The target is a bacterial 2Fe-2S ferredoxin-type domain-containing protein.

Target sequence: MTMVTFISADGENRLEVDAPAGAVLLEVAQAAGQPLEGTCEGQMACSTCHVIVDAADFDRLPRASEDEEDMLDLAAAATRTSRLACQIILSEQLDALTVRIPGEFNNMQGM

Starting nanobody, numbered sequentially along the chain: QVQLQESGGGLVQAGGSLRLSCTASGRSVSDMVFGWFRQAPGKDREFVAAIQSSDDSTDNAGSVKGRFTISRDNAKNTVYLQMNSLKPEDTAVYYCAALAFDEENPNRGRLYWGQGTQVTVSS

Predicted structure:
Amino acid sequence: MTMVTFISADGENRLEVDAPAGAVLLEVAQAAGQPLEGTCEGQMACSTCHVIVDAADFDRLPRASEDEEDMLDLAAAATRTSRLACQIILSEQLDALTVRIPGEFNNMQGM
Amino acid sequence: QVQLQESGGGLVQAGGSLRLSCTASGRSVSDMVFGWFRQAPGKDREFVAAIQSSDDSTDNAGSVKGRFTISRDNAKNTVYLQMNSLKPEDTAVYYCAALAFDEENPNRGRLYWGQGTQVTVSS
């Protein structure tokens, strides 16, 4: 089991979900009602499942593929620890994972 | 402990309909968020539809919007996926998922998966 913590874009809400090993993070997020879309059907055709991984957890994940990094380059507000949730599989060795959902980037108006 | 059992899969011709069932045990379906996911041969599992525990609001993936409807029957402790206007592209194993929230900490939940049911849509 992996304890996944979803943090809202403004940091004010946290949801902790205990998920089985082998689950894909996007599936966990969607089952938990998080505002992530998988319009590319998990095939990395777009960057709509963009999450920001907590720095402490980032290096514990397998490295992103070149295709994933290319898609992340297209994502608004991508950071050093950004990943695509459709590419993160919860391993048995991963006891916890914290991610933030970056929906607040659409509030760029008036900045 | 929650257990989920899917049923209702099978072979259907394009344009037809099926209704999938997910029967829960160990907890009331009224206390859980439910989702349906599917995995086609050679593809990753994808979201199909979800229904909330509190107000029965629903969300559907764009590829099935207007054709599939998720619903809940609390008396039978069962969640349904009504699939209409089926296409060969809908061929997949369909999985039920449930998120059960902790009674003492409602910001914490546990995700459960069913075993899956095969849907095959022939052209």

All structures and outcomes described here are computed predictions, and none is an experimental measurement.

Step 1 introduces Leu111Val in the binder's CDR3. Leu111 packs against target Ala19, Val28 and Ala31, and its backbone hydrogen-bonds to that of target Asp18. The variant is predicted to bind worse and is dropped. It has no reliable pose, but valine may be too short to fill this hydrophobic patch.

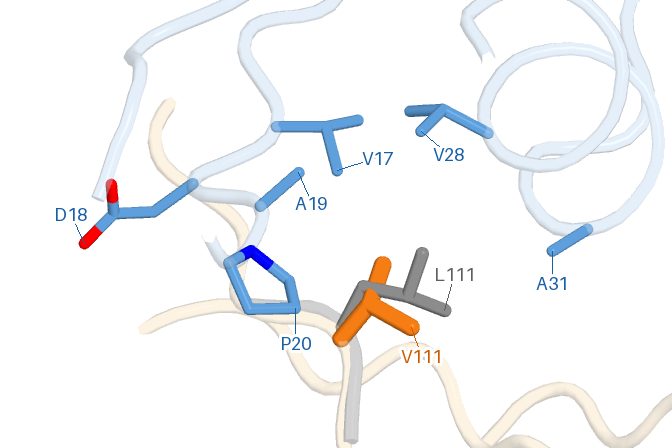
Leu111Val overlaid on the earlier pose near target Ala19, Val28 and Ala31, with the old side chain gray, the new one orange and target residues blue. In every panel, a dashed line is a polar contact in that particular model; a bond that most other predictions lack is treated as absent in the text.

Step 2 makes Arg108Lys in CDR3, where the arginine rests against target Met3 and Glu16. Predicted affinity falls, and the binder's placement becomes uncertain. Lysine keeps the charge, so the broad, flat guanidinium group of arginine may be what matters. Arg108 stays.

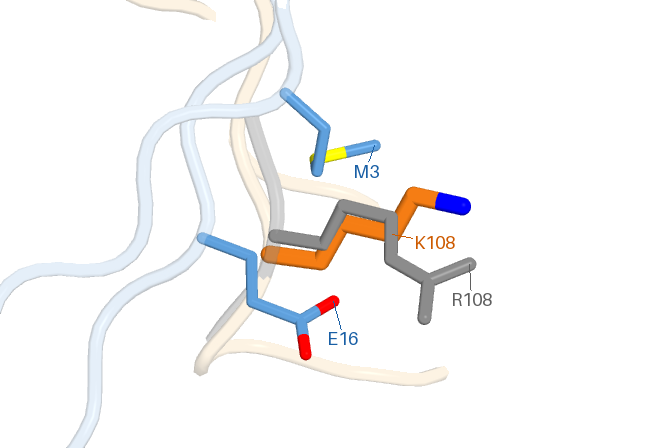
Arg108Lys beside target Met3 and Glu16.

Step 3 tests Phe101Val at a CDR3 residue that only grazes target Leu15. Predicted affinity decreases, so the mutation is discarded. No dependable pose emerges, and so slight a contact does not explain the loss; the ring may help to shape the loop.

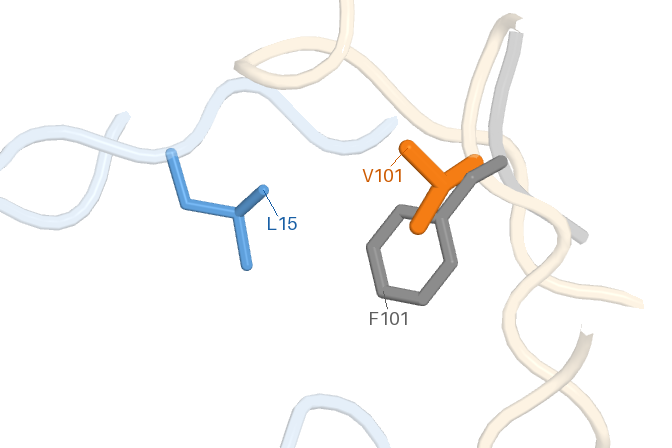
Phe101Val near target Leu15.

Step 4 combines Asn107Ala and Leu111Met in CDR3. Asn107 forms a backbone hydrogen bond with target Glu16, while Leu111 covers the hydrophobic patch. The pair is predicted to bind worse and is set aside, without a credible pose. Flexible methionine may fit the patch less well, although the two effects cannot be separated.

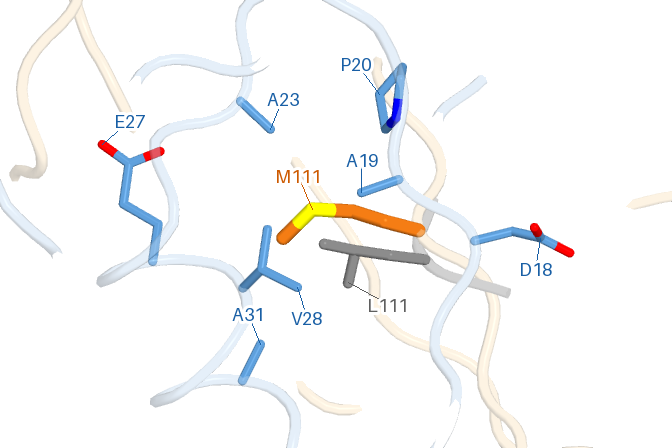
Leu111Met among target Ala19, Pro20, Val28 and Ala31.

Step 5 introduces Leu99Ile in CDR3, where leucine contacts target Val17 and Ala32. Predicted affinity rises, and this variant becomes the working design. Ile99 keeps both contacts and adds target Ala31. Binder Leu111 gains contact with target Pro20, and framework Glu46 no longer sits close to the like-charged target Glu41. A side chain branched at the β-carbon probably fits this nonpolar surface more snugly.

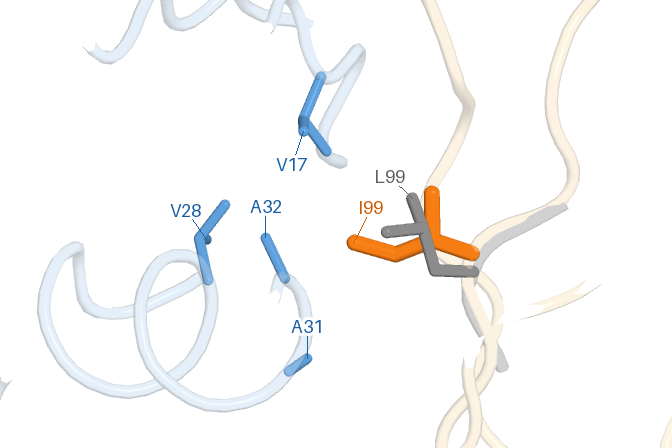
Leu99Ile with target Val17, Val28, Ala31 and Ala32.

Step 6 pairs Arg110Lys with Leu111Tyr in CDR3. Arg110 lies against target Met1 and forms a salt bridge with Asp18; Leu111 now touches target Ala19, Pro20 and Val28. Predicted affinity falls sharply, and the pair is rejected. The binder cannot be placed with confidence. Tyrosine may crowd the patch, lysine may pack less well, or both.

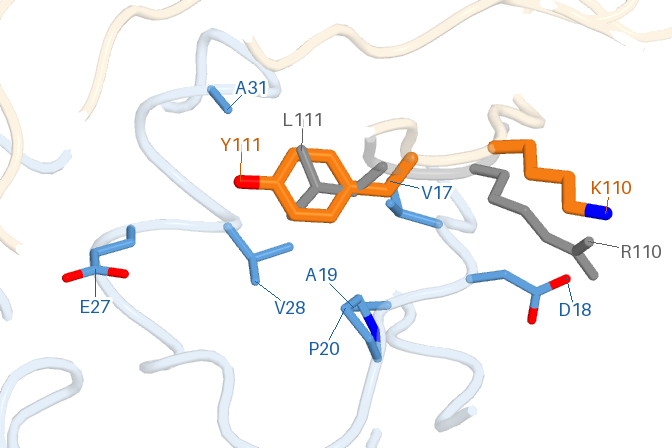
Leu111Tyr and Arg110Lys near target Asp18, Ala19, Pro20 and Val28.

Step 7 makes Val33Asn in CDR1, where valine just brushes target Ala31. The variant is predicted to bind better and becomes the working design. Asn33 lightly touches target Ala31, Ala32 and Gly33, while framework Phe37 loses its contact with Ala31. These faint contacts explain little, though an amide may suit the exposed backbone carbonyls at the end of the target's helix.

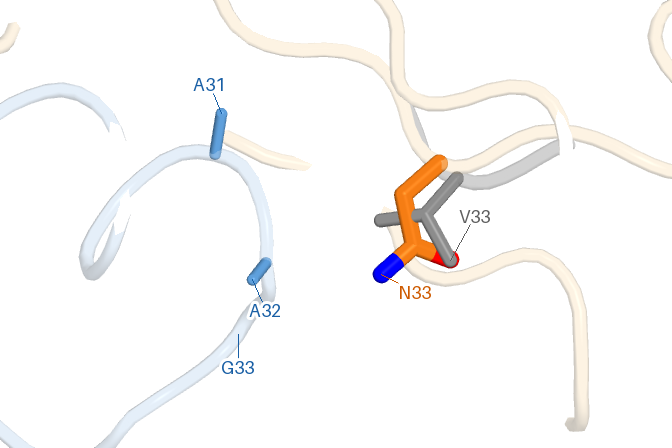
Val33Asn beside target Ala31, Ala32 and Gly33.

Step 8 tests Arg108His. In the working design, this arginine packs against target Glu16 and forms a salt bridge with it. Predicted affinity decreases steeply, so arginine is retained. There is no trustworthy pose, but histidine is shorter and mostly uncharged. Together with the lysine result, this suggests a need for both the reach and the guanidinium of arginine.

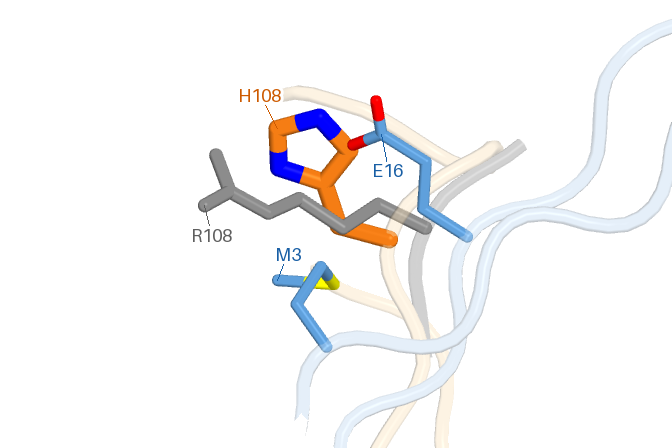
Arg108His overlaid on the earlier pose, beside target Met3 and Glu16.

Step 9 introduces Asp102Tyr at a CDR3 position with no consistent target contact. Predicted affinity is essentially unchanged, and the mutation is not adopted. Tyr102 hydrogen-bonds to target Asp18 and framework Arg45 packs against target Glu27, but binder Arg110 loses its salt bridge to Asp18. The gains and the loss may cancel.

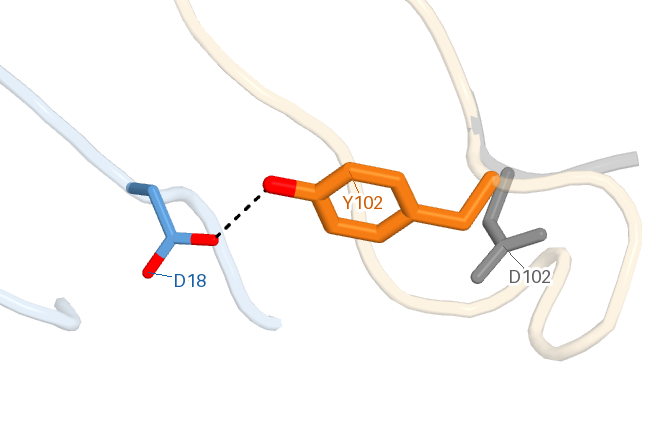
Asp102Tyr near target Asp18.

Step 10 makes Asn107Ser, at the residue whose backbone pairs with target Glu16. The variant is predicted to bind about as well, and the working design stands. Serine keeps the hydrogen bond, which does not involve the side chain.

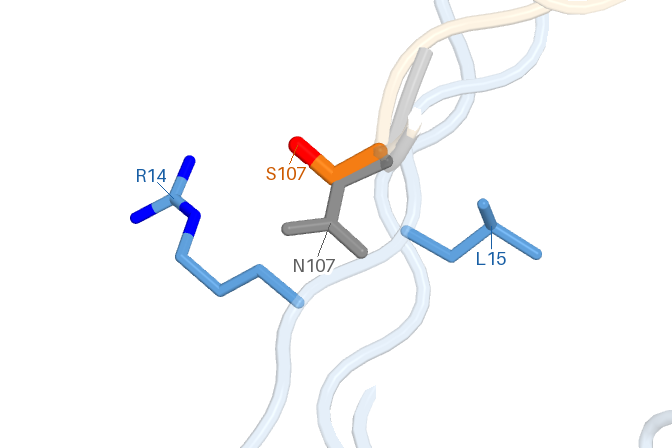
Asn107Ser near target Arg14 and Leu15.

Step 11 places a hydrophobic residue at the same backbone contact, with Asn107Leu. Predicted affinity holds steady, and asparagine remains. Leu107 preserves the bond to target Glu16 and adds no packing, suggesting that the side chain contributes little.

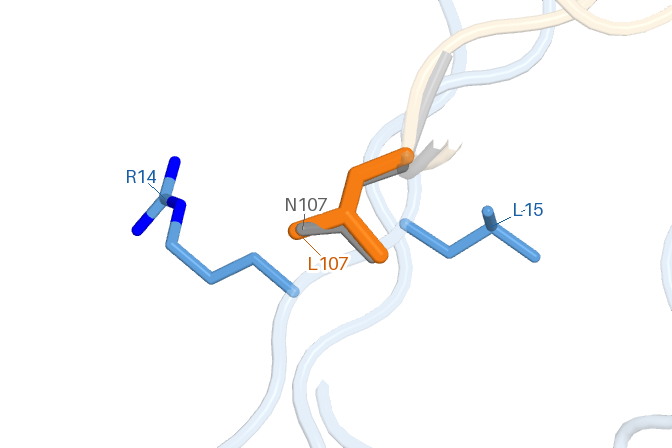
Asn107Leu near target Arg14 and Leu15.

Step 12 combines Ala50Leu in CDR2 with Asp102Tyr. Ala50 makes only glancing contact with target Gln30, and Asp102 has no steady partner. Predicted affinity increases, and both mutations enter the working design. Leu50 packs against target Ala31, while Tyr102 brings the same exchange of contacts as in step 9. Since Tyr102 alone was neutral, the gain probably comes from leucine reaching the target's helix, either by itself or in concert with the tyrosine.

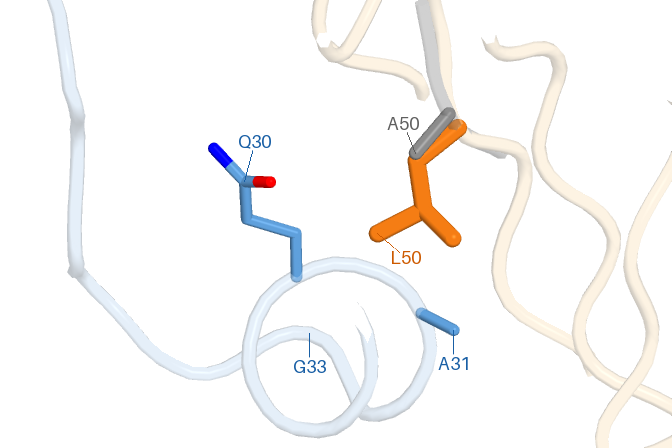
Ala50Leu with target Gln30, Ala31 and Gly33.

Step 13 tests Asn107His, again where the binder's backbone meets target Glu16. Predicted affinity stays about level, so histidine is not taken forward. The hydrogen bond persists, consistent with a position that accepts varied side chains.

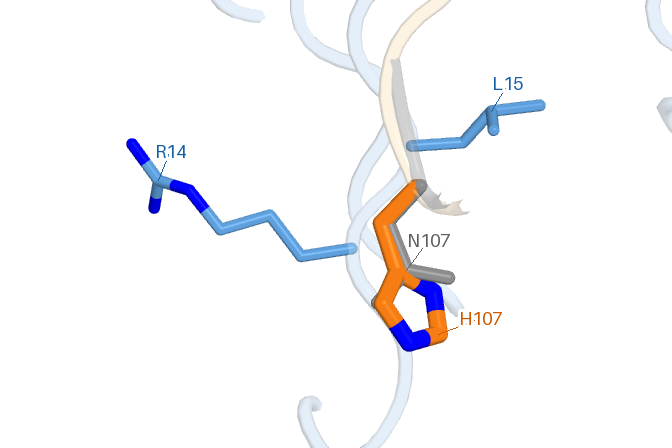
Asn107His near target Arg14 and Leu15.

Step 14 pairs Tyr102Asn with Leu111Lys. Tyr102 hydrogen-bonds to target Asp18, and Leu111 sits against target Ala19, Pro20 and Val28. The variant is predicted to bind far worse and is discarded, with no well-defined pose. Burying a charge in the hydrophobic patch is a likely cause, although losing the tyrosine may also contribute.

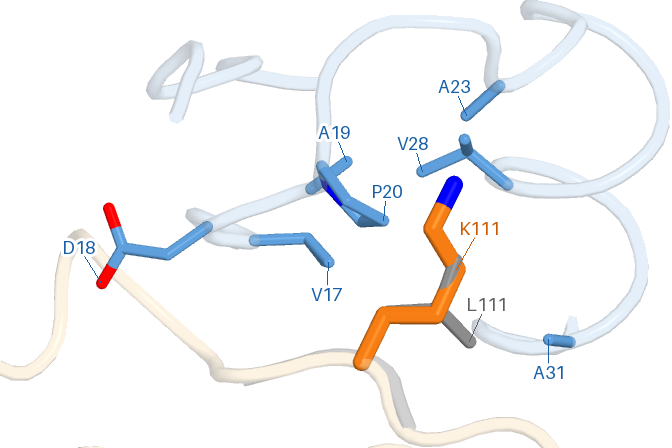
Leu111Lys overlaid on the earlier pose, among target Ala19, Pro20, Val28 and Ala31.

Step 15 introduces Ile99Val, shortening a side chain that contacts target Val17, Ala31 and Ala32. Predicted affinity shows no clear change, and isoleucine is kept. Val99 still reaches Val17 and Ala31 but no longer packs against Ala32. Both residues are β-branched, which suggests that shape matters more than length here.

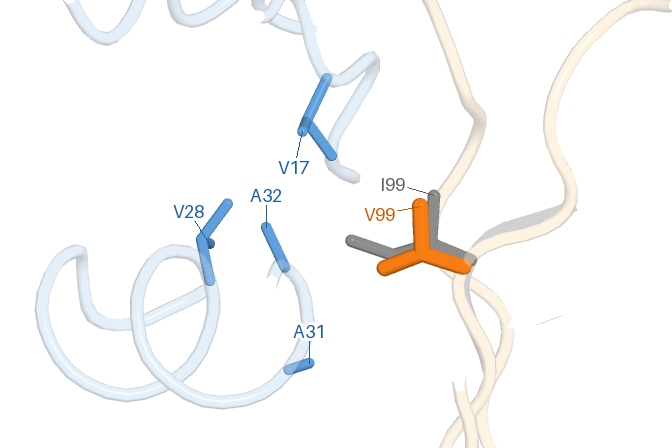
Ile99Val with target Val17, Val28, Ala31 and Ala32.

Step 16 combines Asn107Ser and Gly109Leu in CDR3. Asn107 makes its backbone bond to target Glu16, and Gly109 makes backbone bonds to both Glu16 and Asp18. Predicted affinity falls, and the pair is dropped. Leu109 keeps its bonds and packs against target Val17 and Met111, but Ser107 now only skims Glu16. Binder Asn33, Ser54 and Phe101 gain contacts with the target's C-terminal tail. Meanwhile, Asn33 loses a hydrogen bond to the backbone of target Ala31, Leu50 loses its packing on that residue, and binder Leu111 leaves target Pro20. Ser107 was neutral in an earlier design, so the added bulk at 109 probably shifts the binder off these contacts.

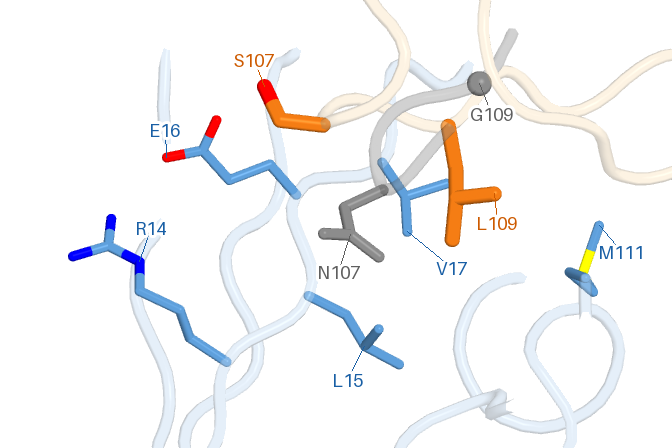
Gly109Leu and Asn107Ser near target Leu15, Glu16, Val17 and Met111.

Step 17 makes Asn105Asp at a CDR3 residue in marginal contact with target Glu16. The variant is predicted to bind about the same and is not adopted. Asp105 puts a negative charge near Glu16, but any repulsion appears small, perhaps because the site is peripheral.

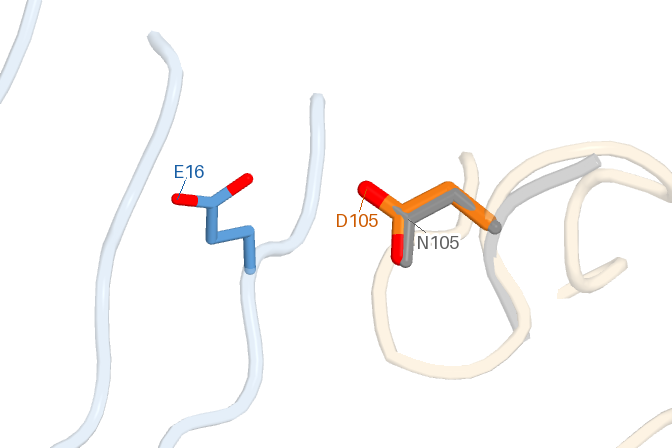
Asn105Asp near target Glu16.

The best design overall is the working design from step 12, which carries Val33Asn, Ala50Leu, Leu99Ile and Asp102Tyr. It has a confidently modelled interface and is predicted to bind far better than the starting nanobody.

Final sequence: QVQLQESGGGLVQAGGSLRLSCTASGRSVSDMNFGWFRQAPGKDREFVALIQSSDDSTDNAGSVKGRFTISRDNAKNTVYLQMNSLKPEDTAVYYCAAIAFYEENPNRGRLYWGQGTQVTVSS

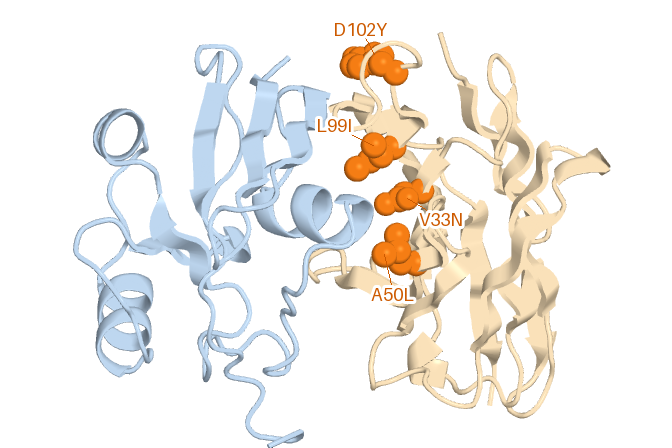
The whole final complex, with the target pale blue, the binder pale orange and the side chains that differ from the start as orange spheres.

For this target, the predictions favor a CDR3 that pairs with the strand at target Glu16 and Asp18 through the backbones of binder residues 107, 109 and 111. Position 107 accepts asparagine, serine, leucine or histidine, whereas 109 appears best left as glycine. Binder position 108 favors arginine over lysine or histidine; in the final model it packs against target Met3 and Glu16 and forms a salt bridge with Asp18. Binder Arg110 and Tyr102 also meet Asp18, though neither is shown to be essential.

The nonpolar surface between the target's strand and helix favors closely fitted aliphatic side chains: leucine at binder position 111, isoleucine or valine at 99, and probably leucine at 50. Asparagine is favored at 33, where it hydrogen-bonds to the backbone of target Ala31. Framework Phe37, Arg45, Phe47 and Trp113, none of them varied, cover target Glu27 and Gln30, with Arg45 forming a salt bridge to Glu27.

The predictions argue against shrinking Phe101, replacing Arg108, adding bulk at 109 or altering Leu111. Every variant at 111 is predicted to bind worse, although only valine was tested alone.